User: How can a small protein grip a surface that mixes small nonpolar side chains and exposed backbone with histidines and positive charges? The target is an RNA polymerase alpha subunit C-terminal domain-containing protein from Micrococcaceae.

Target sequence: MTRKSSQPGSTPLPAGLAAPARKSLAHAGVETLEHLVQLGRRRLAGMHGICPRTLAQLEDALDERGLELPAG

Starting minibinder: SRRRIRRRLARIAREAERSVLTDRDRYYELEDEAVDLVERIGMEDEVDRYFDEIGPNYDDSEEARWRNFLELRRLIREAIRAL

Folding the sequences together gives this model.
Amino acid sequence: MTRKSSQPGSTPLPAGLAAPARKSLAHAGVETLEHLVQLGRRRLAGMHGICPRTLAQLEDALDERGLELPAG
Amino acid sequence: SRRRIRRRLARIAREAERSVLTDRDRYYELEDEAVDLVERIGMEDEVDRYFDEIGPNYDDSEEARWRNFLELRRLIREAIRAL
């Protein structure tokens, strides 16, 4: 999905994520919402620090940008 | 106060043990609180080491969950000793 800018996908992760989630995403190389889409729901849900509440936070951020996690 | 932080860290470790295999939302809430407290007392390097050791971990088995809890407990015990 193309963003309004022609720039590379660089939408940062939402603020307010708990430290376990932030650290796990960083270790997996997930720095942007576009990276989350590439990772997919199944792999994301299996990561350390990603509880249902964190998934909801990420999905809300994706929804605000018109993105959706693939089911995997 | 240091005594309050020490007691809270000890309680977190006990509750995390009860939650690690049964309630992932609760476990990660406890981990987040523990990490925040440990960072607030200046032990950021130890928090970084902890996360390096457990990694992103796509293995959601009970064995992996228990191993990660043991590392969290080790971090908490280091913090309690420093307080």
């Amino acid at each position: 999905m193309t963003r309004k800018s022609s720039q590379p996908g660089s939408t940062p992760l939402p603020a307010g994520l708990a430290a376990p989630a932030r650290k796990s995403l960083a270790h997996a190389g997930v720095e942007t919402l576009e990276h989350l889409v590439q990772l997919g729901r199944r792999r994301l849900a299996g990561m350390h620090g990603i509880c249902p509440r964190t998934l909801a936070q990420l999905e809300d951020a994706l929804d605000e940008r018109g993105l959706e996690l693939p089911a995997g | 106060s240091r005594r309050r932080i020490r007691r809270r860290l000890a309680r977190i470790a006990r509750e995390a043990e009860r939650s690690v295999l049964t309630d992932r939302d609760r476990y990660y809430e406890l981990e987040d609180e523990a990490v925040d407290l440990v960072e607030r007392i200046g032990m950021e390097d130890e928090v970084d080491r902890y996360f390096d050791e457990i990694g992103p971990n796509y293995d959601d088995s009970e064995e992996a969950r228990w191993r990660n809890f043991l590392e969290l407990r080790r971090l908490i015990r280091e913090a309690i000793r420093a307080l």

Expert: It has to cover the nonpolar parts while giving any buried polar groups a partner. All structures and outcomes here are computed, not measured. Each variant is built on, and compared with, the best design so far, called the template.

User: Will V35I let the binder engage the target more strongly?

Expert: Yes, the prediction is stronger binding. In the binder's second helix, Val35 only grazes target Ala19, whereas the longer isoleucine rests against Ala19 and Pro20, probably filling spare room. Target Lys23 also gains contact with binder Val47 and loses its salt bridge to binder Asp48. This variant becomes the template.

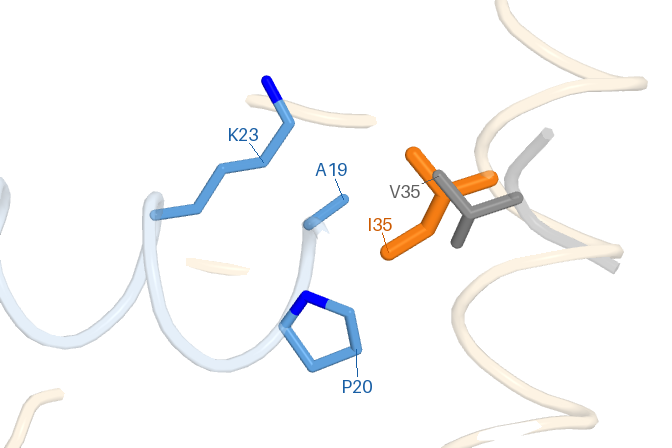
V35I near Ala19, Pro20 and Lys23, with the old side chain gray, the new one orange and target residues blue. Here and below, any dashes link polar atoms that lie close in one sampled model; a bond that most other predictions lack is treated as absent in the text.

User: Is complex formation favoured or disfavoured by D32Y?

Expert: Strongly disfavoured in the model. Binder Asp32, in the second helix, lies against target Ala18 and Pro20 and hydrogen-bonds to the Ala19 backbone. Tyrosine yields no reliable placement of the binder, perhaps because its ring cannot reproduce that close polar fit.

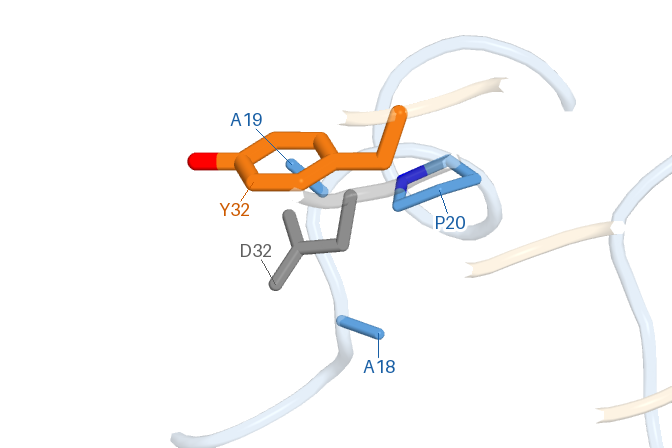
D32Y with target Ala18, Ala19 and Pro20.

User: Does N68Q help, hurt or make no difference?

Expert: It is predicted to be neutral. From the binder's fourth helix, Asn68 just brushes target His48, while glutamine reaches far enough to nestle against it and hydrogen-bond. The added contact brings no evident gain, so Asn68 stays.

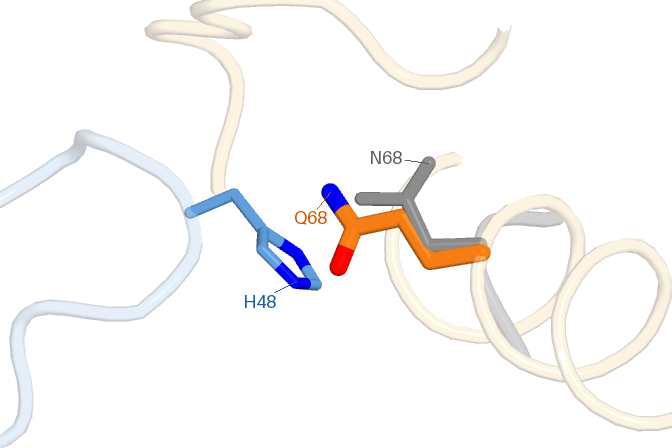
N68Q beside target His48.

User: Suppose I claim that E31N with E39Y binds better than the template. Do you agree?

Expert: I disagree; predicted binding is far worse. In the binder's second helix, Glu31 touches target Pro20 and hydrogen-bonds to target His48, while Glu39 forms a salt bridge with target Lys23. With both acids replaced, the complex has no dependable arrangement. Either mutation, or both, could be responsible.

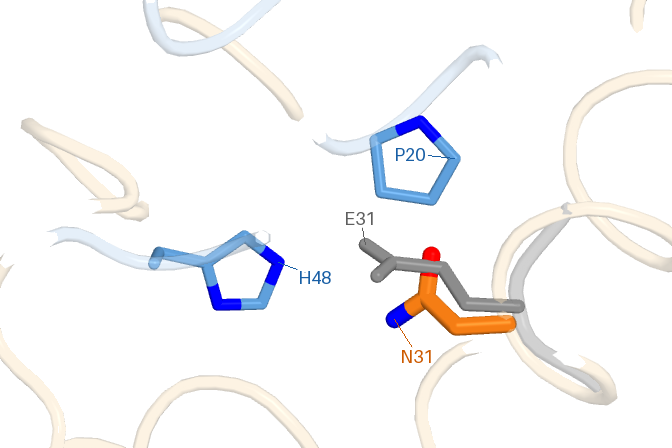
E31N near target Pro20 and His48, with the variant laid onto the earlier design's pose.

User: Will D32F strengthen engagement?

Expert: No, it is expected to weaken it greatly, and the binder's position becomes uncertain. Phenylalanine cannot make binder Asp32's hydrogen bond to the target's Ala19 backbone. Like tyrosine, it also puts a bulky ring where a short acid sat.

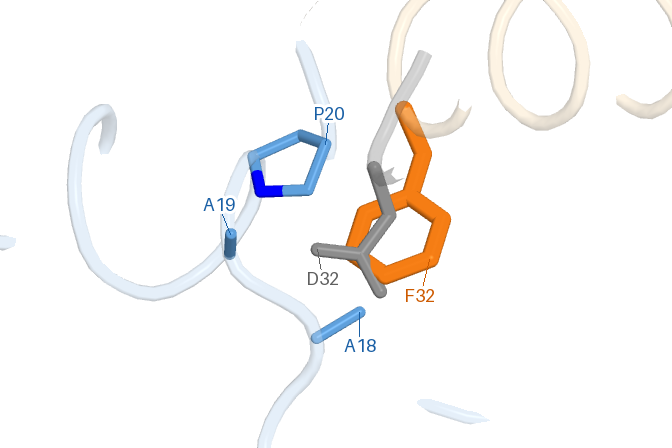
D32F with target Ala18, Ala19 and Pro20.

User: Does R24F favour or disfavour the complex?

Expert: The prediction disfavours it. Arg24, in the binder's second helix, hydrogen-bonds to the backbone of target Ile50. Phenylalanine cannot do that and finds no lasting contact. Binder Asp32 also loses touch with target Ala18, and binder Ile35 with target Ala19, suggesting that the helix shifts.

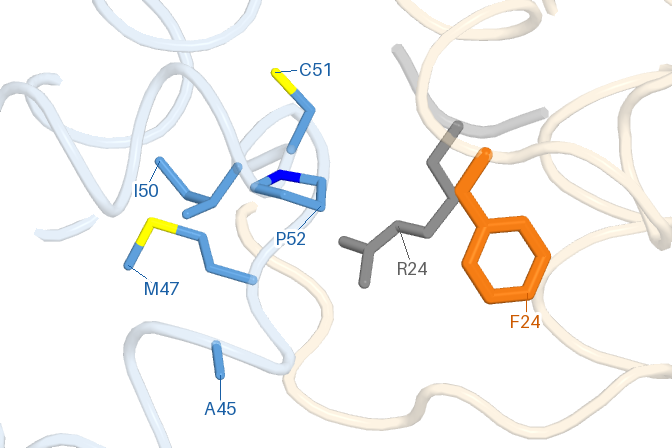
R24F near target Met47, Ile50 and Cys51.

User: How would you rate E71K?

Expert: It helps, according to the model. Neither glutamate nor lysine at this position in the binder's fourth helix keeps contact with the target, so the contacts do not explain the gain. Lys71 joins the template.

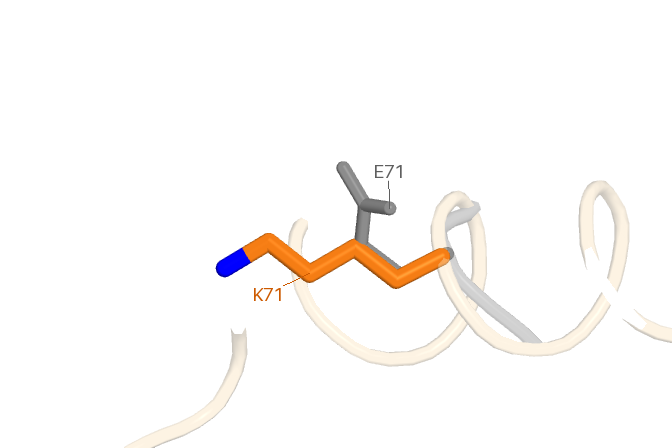
E71K, with no target residue close enough to be drawn.

User: The I35M variant is a better binder than the template. Agree or disagree?

Expert: Disagree; it is predicted to bind far worse. Binder Ile35 sits against target Ala19 and Pro20, but methionine gives no trustworthy binding geometry. Since valine and isoleucine are both accommodated, this spot may need a compact, branched side chain over a long, flexible one.

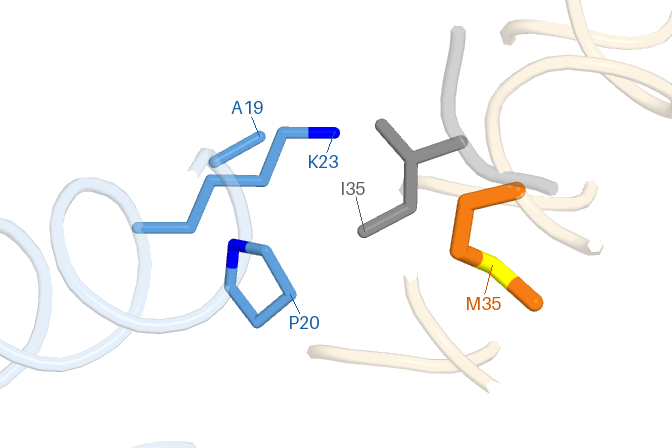
I35M with target Ala19, Pro20 and Lys23.

User: Will D25E together with Y28F make the binder hold more tightly?

Expert: Yes, tighter binding is predicted. Both sit in the binder's second helix. Asp25 touches target Cys51, and the longer glutamate keeps that contact while reaching target Arg53 to form a salt bridge. Phe28 gives up tyrosine's hydrogen bond to the target's Gly49 backbone, stays against target His48, Gly49 and Cys51, and adds Pro20. This comparison alone cannot divide the credit, and both mutations enter the template.

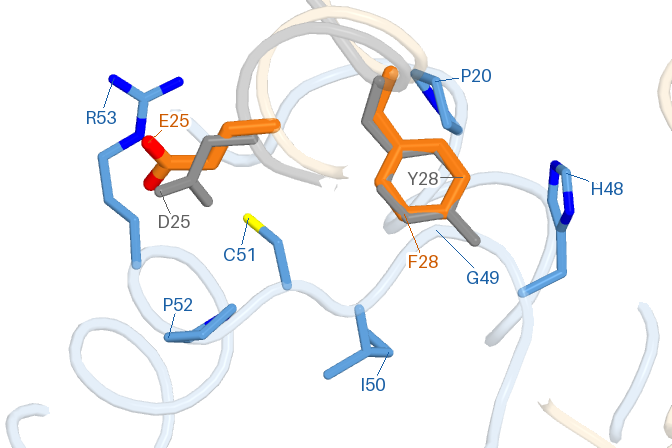
D25E and Y28F with target Pro20, His48, Gly49, Cys51 and Arg53.

User: Is complex formation favoured or disfavoured by the reversal F28Y?

Expert: Neither, as modelled. Binder Tyr28 touches the same target residues as phenylalanine and restores the Gly49 hydrogen bond, yet the hydroxyl seems dispensable. That points to D25E as the likelier source of the previous gain. Phe28 stays.

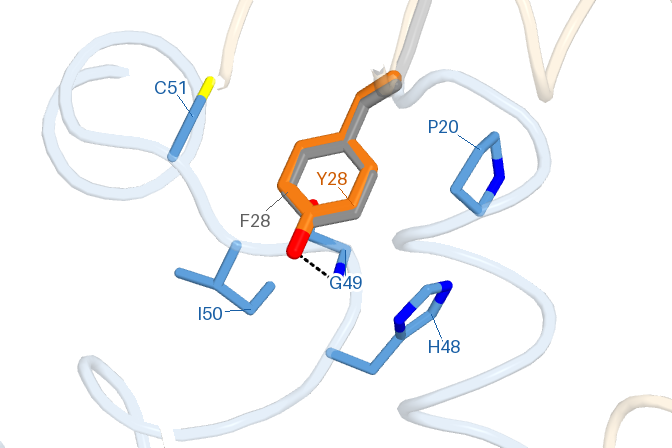
F28Y with target Pro20, His48, Gly49 and Cys51.

User: Is D52E helpful, harmful or neutral?

Expert: Neutral, by prediction. Asp52, in the binder's third helix, only skims target His27. The longer glutamate leans against it, but apparently adds too little to matter, and is not kept.

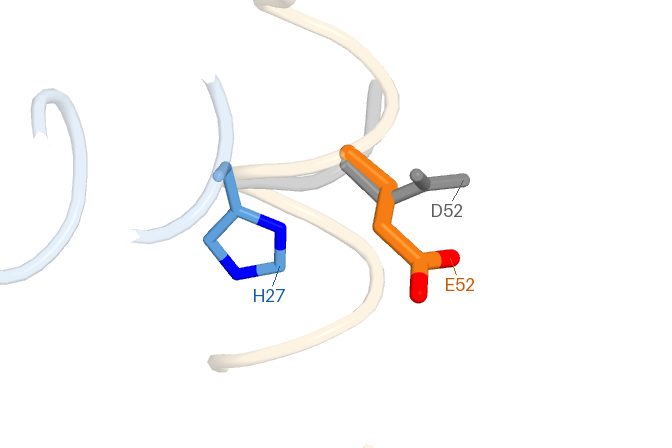
D52E beside target His27.

User: Say I claim that D32Y improves on the current template. Do you agree?

Expert: No, predicted binding is again far worse. This time binder Tyr32 settles against target Ala19, Pro20 and Lys23, but without aspartate's hydrogen bond to the Ala19 backbone. Binder Phe28 loses contact with target Cys51, and binder Glu31 no longer rests against target Pro20 and His48. The ring seems to push its neighbours out of place.

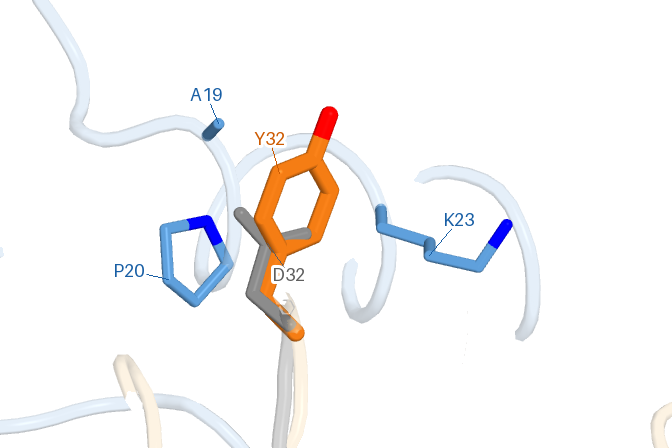
D32Y near target Ala19, Pro20 and Lys23, with the old binder laid onto the new pose.

User: Will Y58F let the binder engage more strongly?

Expert: No, about as strongly in the model. From a binder loop, either ring lies against target Leu39, Arg43 and Met47, so the hydroxyl appears to contribute little. Tyr58 remains.

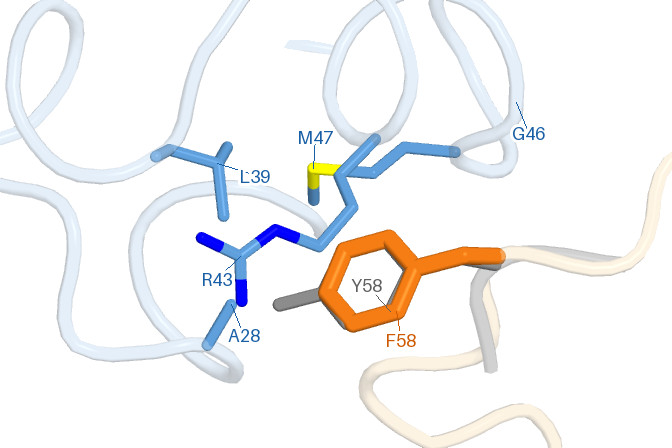
Y58F with target Leu39, Arg43 and Met47.

User: Does I54V favour or disfavour complex formation?

Expert: It is computed to disfavour it heavily. Ile54, in the binder's third helix, touches target His48, and so does valine, but binder Ile35 loses contact with target Ala19. The missing methyl group may loosen the fit, though the contacts hardly explain so large a drop.

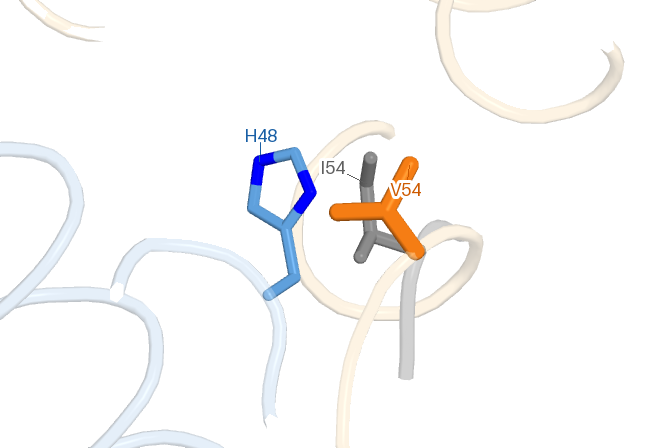
I54V beside target His48.

User: What is your rating for Y58F combined with D59Y?

Expert: The pair is predicted to be neutral. In the binder's loop, Phe58 keeps tyrosine's contacts with target Leu39, Arg43 and Met47, and Tyr59 only glances off target Gly46, as aspartate does. Neither mutation is carried forward.

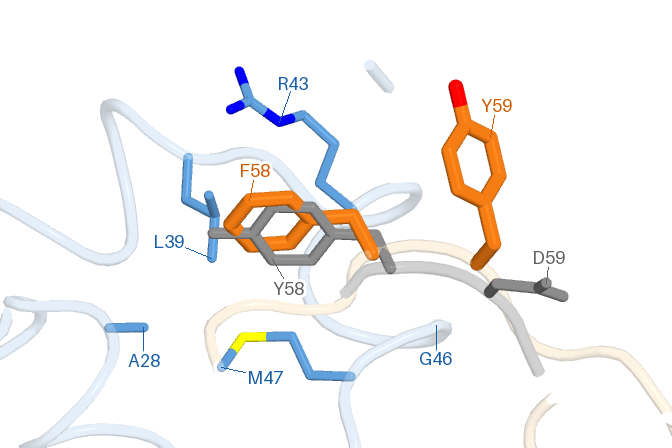
Y58F and D59Y near target Leu39, Arg43, Gly46 and Met47.

User: E46L makes a better binder than the template. Agree or disagree?

Expert: Disagree; predicted binding is about equal. Neither glutamate nor leucine at this position in the binder's third helix consistently reaches the target. Binder Asp48 loses its hydrogen bond to target His27 at no apparent cost. Glu46 stays.

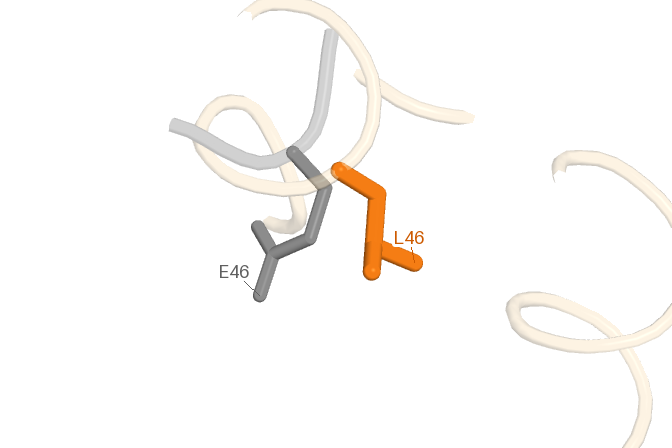
E46L, with no target residue near enough to be drawn.

User: Which design is best overall?

Expert: The template carrying D25E, Y28F, V35I and E71K. It is predicted to bind far better than the starting design, with a confidently modelled interface.

Its sequence: SRRRIRRRLARIAREAERSVLTDRERYFELEDEAIDLVERIGMEDEVDRYFDEIGPNYDDSEEARWRNFLKLRRLIREAIRAL

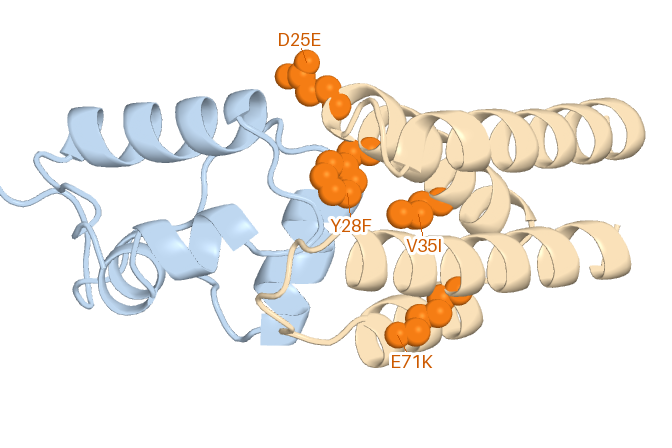
The final complex, with the target pale blue, the binder pale orange and side chains that differ from the start as orange spheres.

User: What does this target want from a binder?

Expert: The predictions favour a close fit around target Ala19, Pro20 and His48. On the binder, that means a short acid, Asp32, to meet the Ala19 backbone, and branched isoleucines at 35 and 54. Aromatic rings suit binder positions 28 and 58, with or without a hydroxyl, while binder Phe51, never varied, covers target Pro20, Lys23 and His27.

Around these, the models favour binder glutamates at 25, 31 and 39, facing target Arg53, His48 and Lys23 respectively, although the last two are tested only together. They also prefer binder Lys71, for reasons the contacts leave open.

They argue against rings at binder position 32, phenylalanine in place of Arg24, methionine at 35 and valine at 54. Simply adding a contact, as binder Gln68 and Glu52 do, brings no predicted gain.